# Designing a nanobody against a PqqD family protein

The surface this nanobody covers, on a PqqD family protein from Methanobacteriales, combines an exposed strand with neighboring helices that carry both hydrophobic and charged side chains. All structures here are computed, and every verdict on binding comes from a prediction about the interface, not from a measurement.

Target sequence: MELSGSTKVTVNKDYVYCNVEDEMVLLGMEDGIYYGLNQVGAFIWENIKEPKTIDQVRDAILAEYDVEKEECERDLFELMNEMTEKGLVEVLGDD

Starting nanobody: DVQLVESGGGLVQPGGSLRLSCAASGRDIDDYEQGWFRQAPGKEREFIGAITYNGLLWYYALSEKGRFTISRDNSKNTLYLQMNSLRPEDTAVYYCAADPDHLGYSDEYDYWGQGTLVTVSS

A model of the two together, with the target as the first chain:
Amino acid sequence: MELSGSTKVTVNKDYVYCNVEDEMVLLGMEDGIYYGLNQVGAFIWENIKEPKTIDQVRDAILAEYDVEKEECERDLFELMNEMTEKGLVEVLGDD
Amino acid sequence: DVQLVESGGGLVQPGGSLRLSCAASGRDIDDYEQGWFRQAPGKEREFIGAITYNGLLWYYALSEKGRFTISRDNSKNTLYLQMNSLRPEDTAVYYCAADPDHLGYSDEYDYWGQGTLVTVSS
């Protein structure tokens, strides 16, 4: 699946999660792996509990954290590609 | 190129703890995904856990159930594996691996260390 800034993403609601302080743990039931998200990753997860475009998530990150836009976009696309490949995040289509 | 050298292996008693180190050279540790693997005699290589580019996502095999923790020290360009509550079945050669060209499309690692032997025996 190709991802772009207009791509809508949301969490896969079949994954069990819990917060540990400002981080998050996710359990992948069938793949034998569990996942951890740091503070920024957990913030992103919370933001896509309802569908959002990747651009909307980027804007939320830039409003909350003092980071450069290009670095934010690169990290965000990397995370979305990884989480989609692992089945943690679902793609709902472009725009 | 990335060069990886594991250290910290040795003989430890059951229930003990050990911290493995993976010193990286060639590229900064925060530029690529890194992971730990192990291979026991006569078994296939087993994934332990990994940290993605920039550290936003970590993941571990469920078989370890929180006994092993991966961390990084970017100032020393070093990845660590903290192993607690060690058992005889943890005896294996432990490998550090890196994928500096990975953008989330592949699980294959391009660079591997030579491994460090951990023996858990009373």
């Amino acid at each position: 699946m190709e991802l772009s800034g207009s791509t809508k993403v949301t969490v896969n609601k079949d994954y069990v999660y819990c917060n540990v302080e400002d981080e998050m743990v996710l359990l992948g039931m069938e793949d034998g792996i569990y996942y951890g998200l740091n503070q920024v990753g957990a913030f992103i997860w919370e933001n896509i509990k309802e569908p959002k475009t990747i651009d909307q998530v980027r804007d939320a990150i830039l409003a909350e954290y003092d980071v450069e836009k290009e670095e934010c976009e690169r990290d965000l696309f990397e995370l979305m590609n990884e989480m989609t490949e692992k089945g943690l995040v679902e793609v709902l289509g472009d725009d | 190129d990335v060069q990886l050298v594991e250290s910290g292996g040795g003989l430890v008693q059951p229930g003990g703890s050990l911290r493995l180190s993976c010193a990286a050279s060639g590229r900064d540790i925060d530029d690529y995904e890194q992971g730990w693997f192990r291979q026991a005699p006569g078994k296939e290589r087993e994934f332990i856990g990994a940290i993605t580019y920039n550290g936003l996502l970590w993941y571990y095999a469920l078989s370890e159930k929180g006994r092993f923790t991966i961390s990084r020290d970017n100032s020393k360009n070093t990845l660590y594996l903290q192993m607690n509550s060690l058992r005889p079945e943890d005896t294996a050669v432990y490998y550090c691996a890196a994928d500096p060209d990975h953008l989330g499309y592949s699980d294959e690692y391009d660079y591997w260390g030579q491994g460090t032997l951990v023996t858990v025996s009373s």

Residues are numbered sequentially along each chain, not by an antibody scheme. In the starting model, CDR2 and the adjoining framework run along the target's strand: binder Leu56, Trp58, Tyr60 and Leu62 form backbone hydrogen bonds with target Asn38, Gly36, Tyr34 and Gly32, respectively. Each variant is made from, and compared with, the best design so far, called the incumbent.

1. Leu57Pro in CDR2, together with Leu103Glu in CDR3, makes predicted binding far weaker. Binder Leu57 rests against target Tyr35, Leu37 and Glu82, while binder Leu103 has no consistent contact. The variant cannot be placed reliably on the target. Proline may distort the paired backbone as well as remove packing, but the two mutations are not separated.

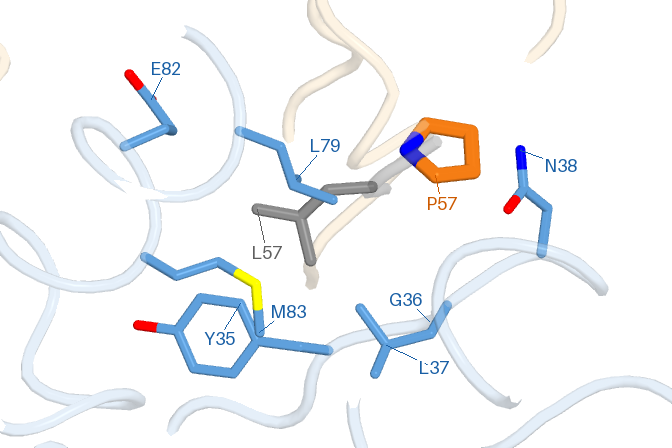
Leu57Pro is shown near target Tyr35, Leu37 and Glu82, with the old side chain gray, the new one orange and target residues blue. Dashes in these pictures mark polar contacts in a single prediction; only those that persist from model to model count as bonds in the text.

2. Thr52Pro in CDR2 is disfavored by the calculation. The threonine lies against target Glu82, and with proline the binding pose becomes uncertain. Proline lacks a backbone NH and restricts the chain's geometry, which plausibly unsettles the loop.

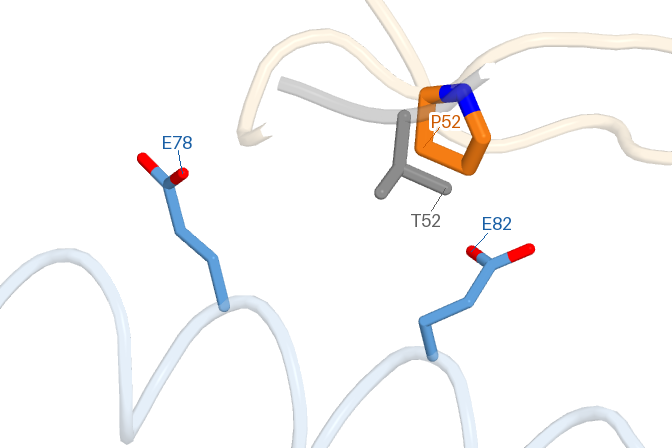
Thr52Pro is shown with target Glu78 and Glu82.

3. Trp58Gln in CDR2 and Gly104Asn in CDR3 leave predicted binding about the same. Binder Gln58 keeps the backbone hydrogen bond to target Gly36. Binder position 104 trades a glancing contact with target Glu82 for a hydrogen bond to target Lys86, while binder Tyr53 loses its packing against target Glu78. These changes may offset one another.

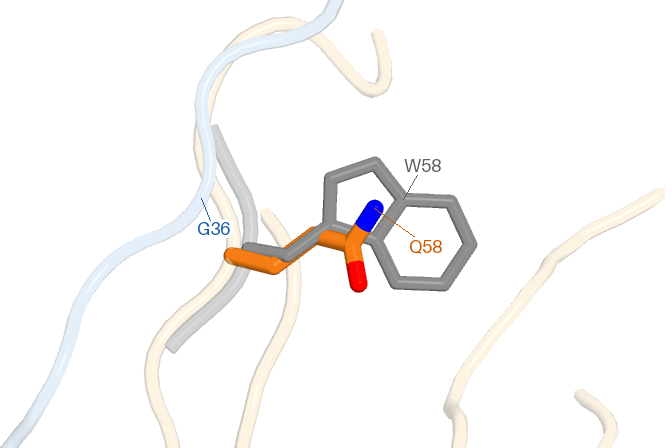
Trp58Gln is shown beside target Gly36.

4. Ser106His in CDR3 makes no appreciable difference to the prediction. The serine only grazes target Glu85, and the histidine finds no lasting partner, so there seems little to lose here.

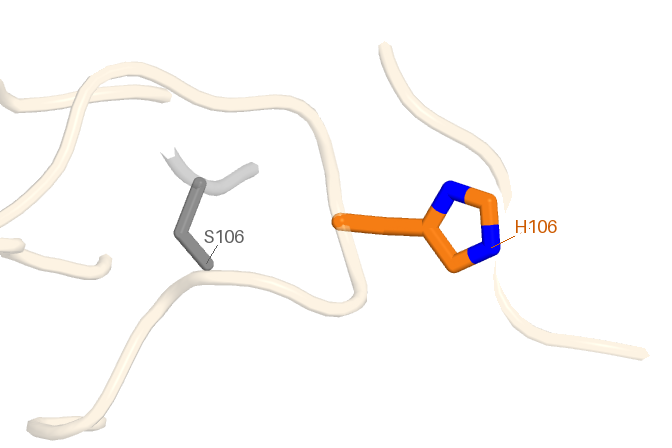
Ser106His is shown with the old binder laid onto the new pose and no target residue close enough to draw.

5. With Asp107Lys in CDR3, predicted binding is essentially unchanged. The aspartate brushes target Lys86, whereas the new lysine makes no regular contact. Tolerance of a charge reversal suggests that the original pairing contributes little.

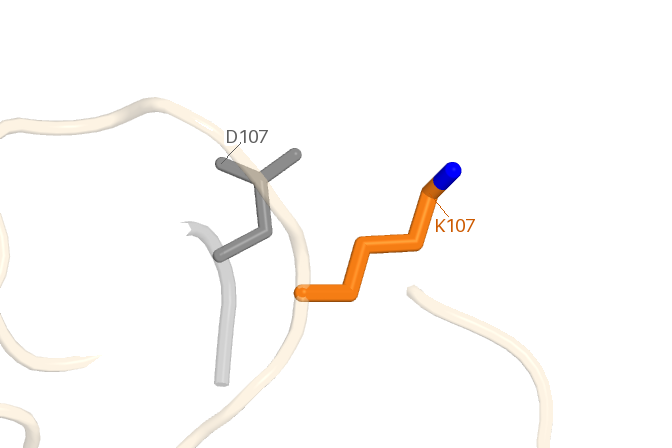
Asp107Lys is shown with the old binder overlaid on the new pose and no target residue within drawing range.

6. Trp58Ala in CDR2 plus Tyr105Glu in CDR3 gives a comparable predicted binder. Alanine preserves the backbone bond to target Gly36, while glutamate gives up the tyrosine's contact with target Asn81. Neither aromatic ring appears essential in this design.

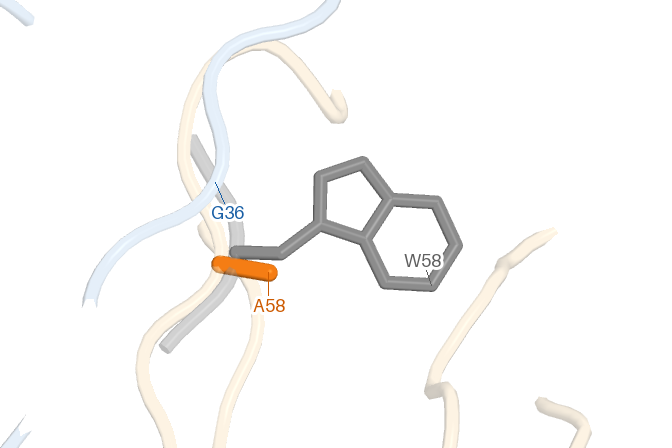
Trp58Ala is shown next to target Gly36.

7. Gly104Val and Tyr105Glu, both in CDR3, come out level with the incumbent. The glycine's light contact with target Glu82 gives way to an equally light one between valine and target Lys86, and the contact with target Asn81 is again lost. Elsewhere, binder Tyr53 gains a hydrogen bond to target Asp75, and binder Leu103 settles against target Glu82. The new contacts bring no net benefit.

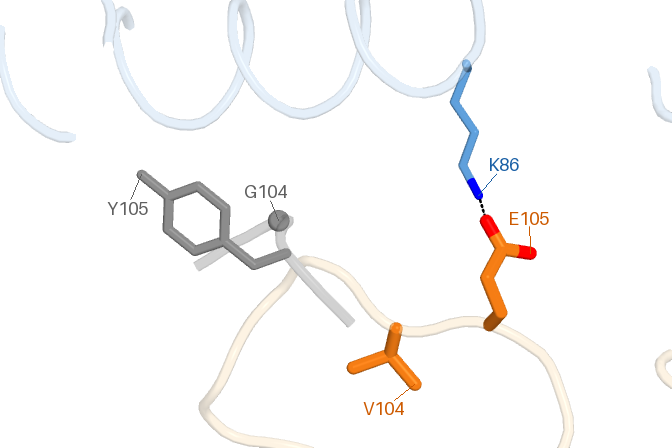
Gly104Val and Tyr105Glu are shown with target Lys86, the old binder laid onto the new pose.

8. Leu57Asn in CDR2 yields a poorer predicted binder, so the starting design remains the incumbent. The leucine's packing against target Tyr35, Leu37 and Glu82 gives way to an uncertain pose. Asparagine is similar in size but polar, suggesting that this largely hydrophobic patch needs a nonpolar partner.

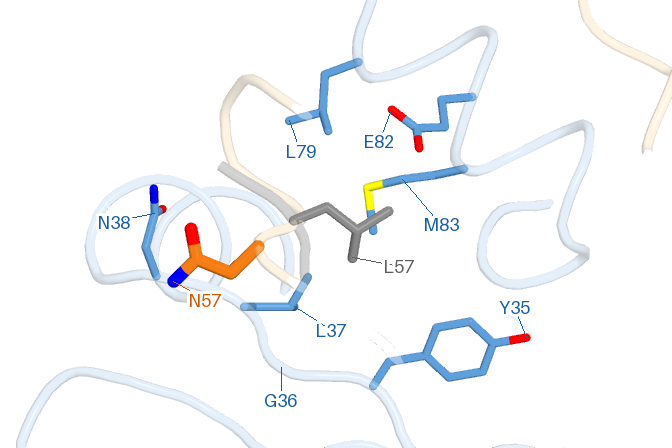
Leu57Asn is shown among target residues including Tyr35, Leu37, Leu79 and Met83.

9. Leu56Ile in CDR2 with His102Leu in CDR3 makes predicted binding stronger, and both mutations enter the incumbent. Binder Ile56 keeps the backbone bond to target Asn38, and its packing shifts from target Val40 and Leu79 to Asn38 and Leu79. Binder His102 hardly reaches target Glu82, whereas the leucine lies against target Glu78, perhaps along the nonpolar stem of that side chain. Either mutation, or both, could account for the gain.

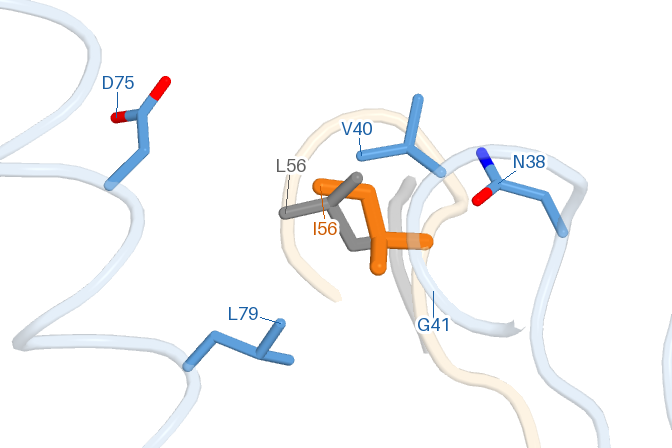
Leu56Ile is shown with target residues including Asn38, Val40 and Leu79.

10. The CDR2 reversion Ile56Leu, combined with Leu103Asp in CDR3, leaves the prediction about level and is not kept. Binder Leu56 returns to target Val40 and Leu79 with its backbone bond intact. Aspartate loses the contact that binder Leu103 makes with target Asn81 in the incumbent. Position 56 seems to accept either isomer, although the second mutation prevents a clean comparison.

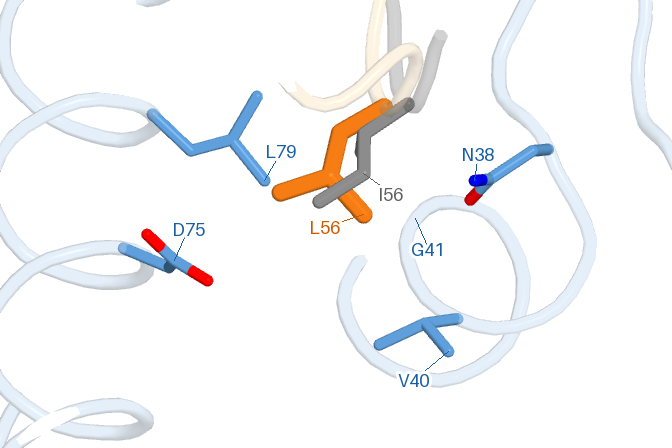
Ile56Leu is shown near target Asn38, Val40 and Leu79.

11. Predicted binding is weaker with Ile56Thr in CDR2. Threonine retains the backbone bond to target Asn38 and still touches target Asn38 and Leu79, so the contacts alone do not explain the loss. A smaller, more polar side chain probably covers the target's leucine less well than isoleucine or leucine does.

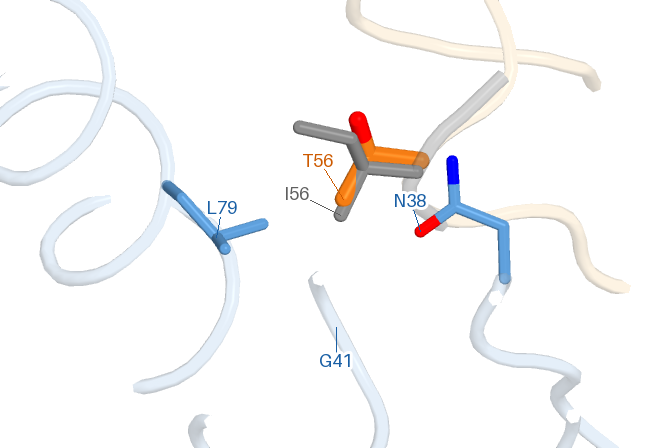
Ile56Thr is shown with target Asn38, Gly41 and Leu79.

12. Trp58Ser in CDR2 is favored by the calculation and is carried forward. In the incumbent, the tryptophan spreads over target Glu23, Gly36, Leu37 and Asn38. Serine gives up that packing, keeps the backbone pairing with target Gly36 and adds a side-chain hydrogen bond to the same residue's backbone. Glutamine and alanine bring no gain here, which points to the short hydroxyl more than to loss of bulk, though those variants have other mutations and an earlier parent.

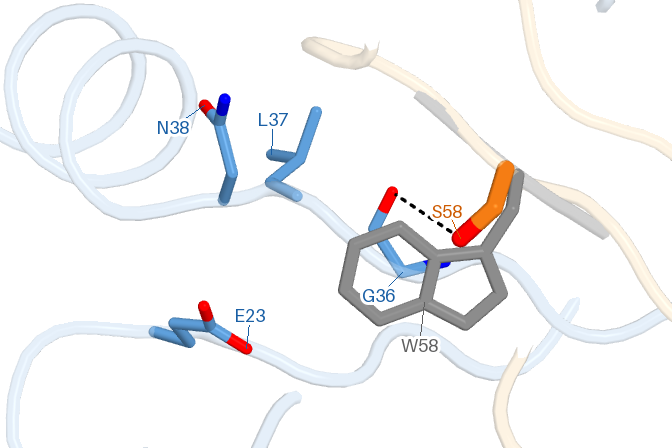
Trp58Ser is shown with target Glu23, Gly36, Leu37 and Asn38.

13. Gly55Asn and Leu57Tyr, both in CDR2, produce a far poorer predicted binder. In the incumbent, the backbone of binder Gly55 bonds to target Asn38, and binder Leu57 sits against target Tyr35, Leu37 and Glu82. The variant has no dependable pose. Tyrosine may be too bulky, or the turn may need glycine's flexibility, and this pair cannot tell the explanations apart.

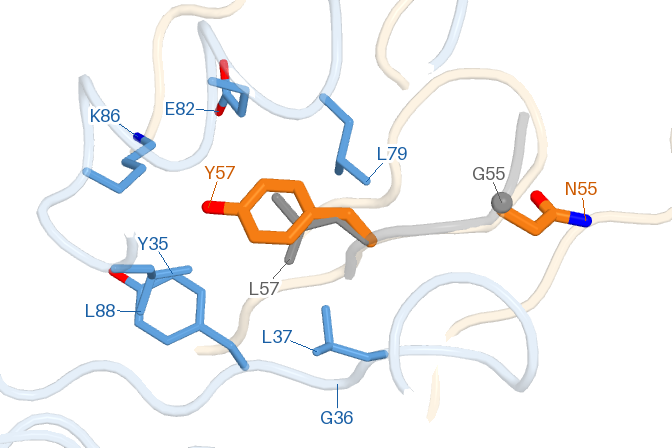
Gly55Asn and Leu57Tyr are shown with target residues including Tyr35, Leu37, Glu82 and Lys86.

14. Thr52Asn in CDR2 strengthens predicted binding and joins the incumbent. By this stage the threonine has no persistent contact, whereas asparagine both touches target Glu82 and hydrogen-bonds to it. Binder Ile56 also picks up target Val40. The amide probably offers the carboxylate a donor with more reach than threonine's hydroxyl, something proline cannot supply at all.

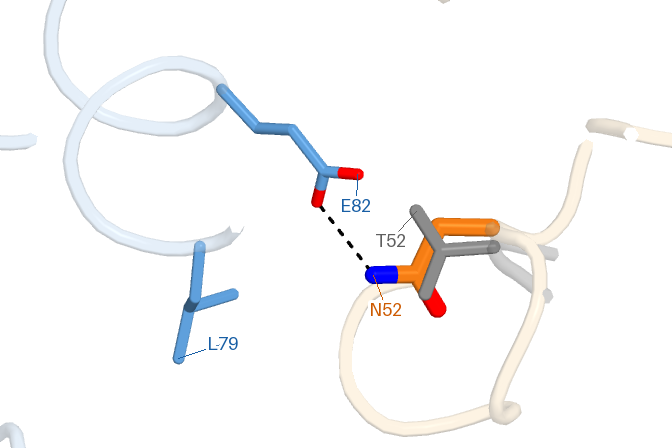
Thr52Asn is shown with target Leu79 and Glu82.

15. Asp101Gly and Tyr109Trp in CDR3 have little effect on predicted binding, and the incumbent stands. Neither position engages the target consistently before or after mutation, which probably explains why such large chemical changes are tolerated.

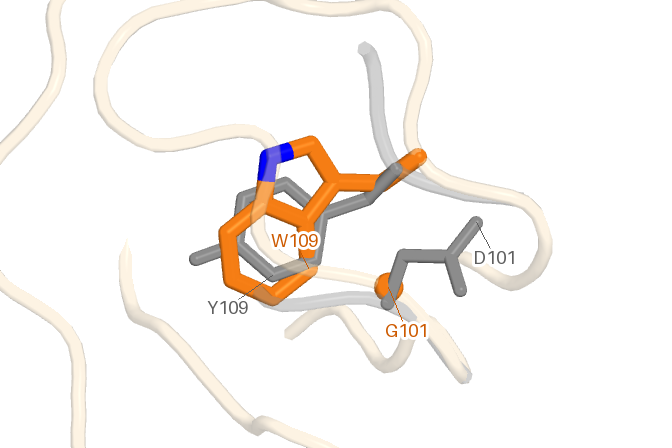
Asp101Gly and Tyr109Trp are shown with no target residue near enough to draw.

16. The calculation disfavors Tyr53Gly in CDR2. The tyrosine hydrogen-bonds to target Asp75 and leans on target Glu78, and glycine does neither. Binder Ile56 also loses contact with target Val40, suggesting that the tyrosine helps seat the rest of the loop.

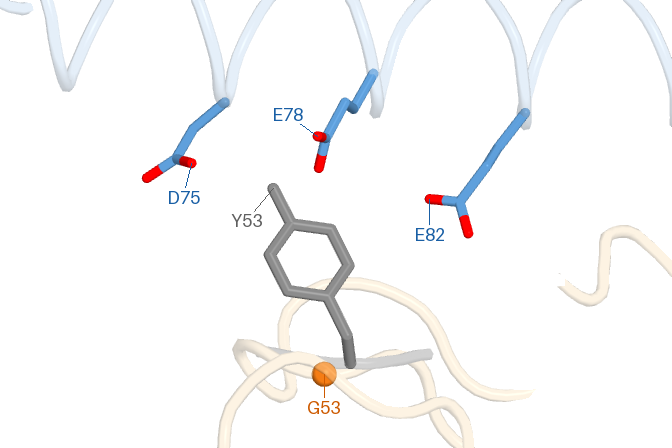
Tyr53Gly is shown with target Asp75, Glu78 and Glu82.

The best design overall is variant 14, which carries Thr52Asn, Leu56Ile, Trp58Ser and His102Leu. Its predicted binding is far stronger than that of the starting nanobody, and its interface is modelled with moderate confidence.

Final nanobody: DVQLVESGGGLVQPGGSLRLSCAASGRDIDDYEQGWFRQAPGKEREFIGAINYNGILSYYALSEKGRFTISRDNSKNTLYLQMNSLRPEDTAVYYCAADPDLLGYSDEYDYWGQGTLVTVSS

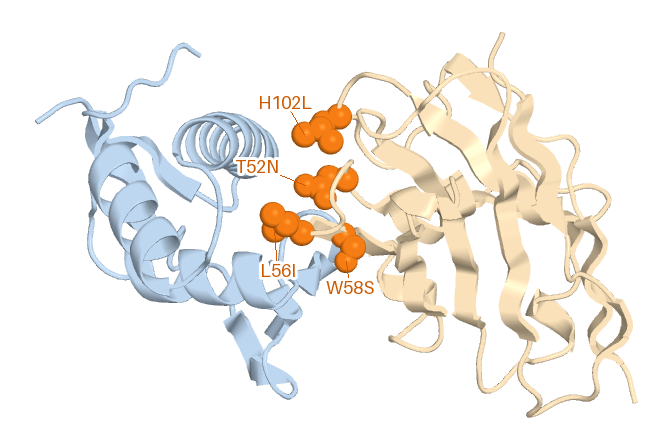
The final complex is shown with the target pale blue, the binder pale orange and the side chains that differ from the start as orange spheres.

Against this target, the predictions favor a binder that pairs its backbone with the exposed strand and its flanking loops through positions 56, 58, 60 and 62. Along that stretch they favor isoleucine or leucine at 56, against target Val40 and Leu79, and leucine at 57, against target Tyr35 and Leu37. Serine is preferred at 58, although its extra hydrogen bond does not persist in the final model. Binder Phe47, Tyr59, Tyr60 and Leu62 add packing around target Leu27, Ile33, Tyr34 and Tyr35, but no variant tests them.

Facing the target's acidic helix, the predictions favor hydrogen-bond donors: binder Asn52 for target Glu82, and binder Tyr53 for target Asp75. Binder Leu102 also lies on this helix, against Glu82 in the final model, though its own contribution is not isolated. The other CDR3 changes bring no predicted gain. The changes to avoid are in CDR2: proline at 52, polar replacements at 56 or 57, and loss of the tyrosine at 53. Proline or tyrosine at 57 and asparagine at 55 are also suspect, though each appears only alongside another mutation.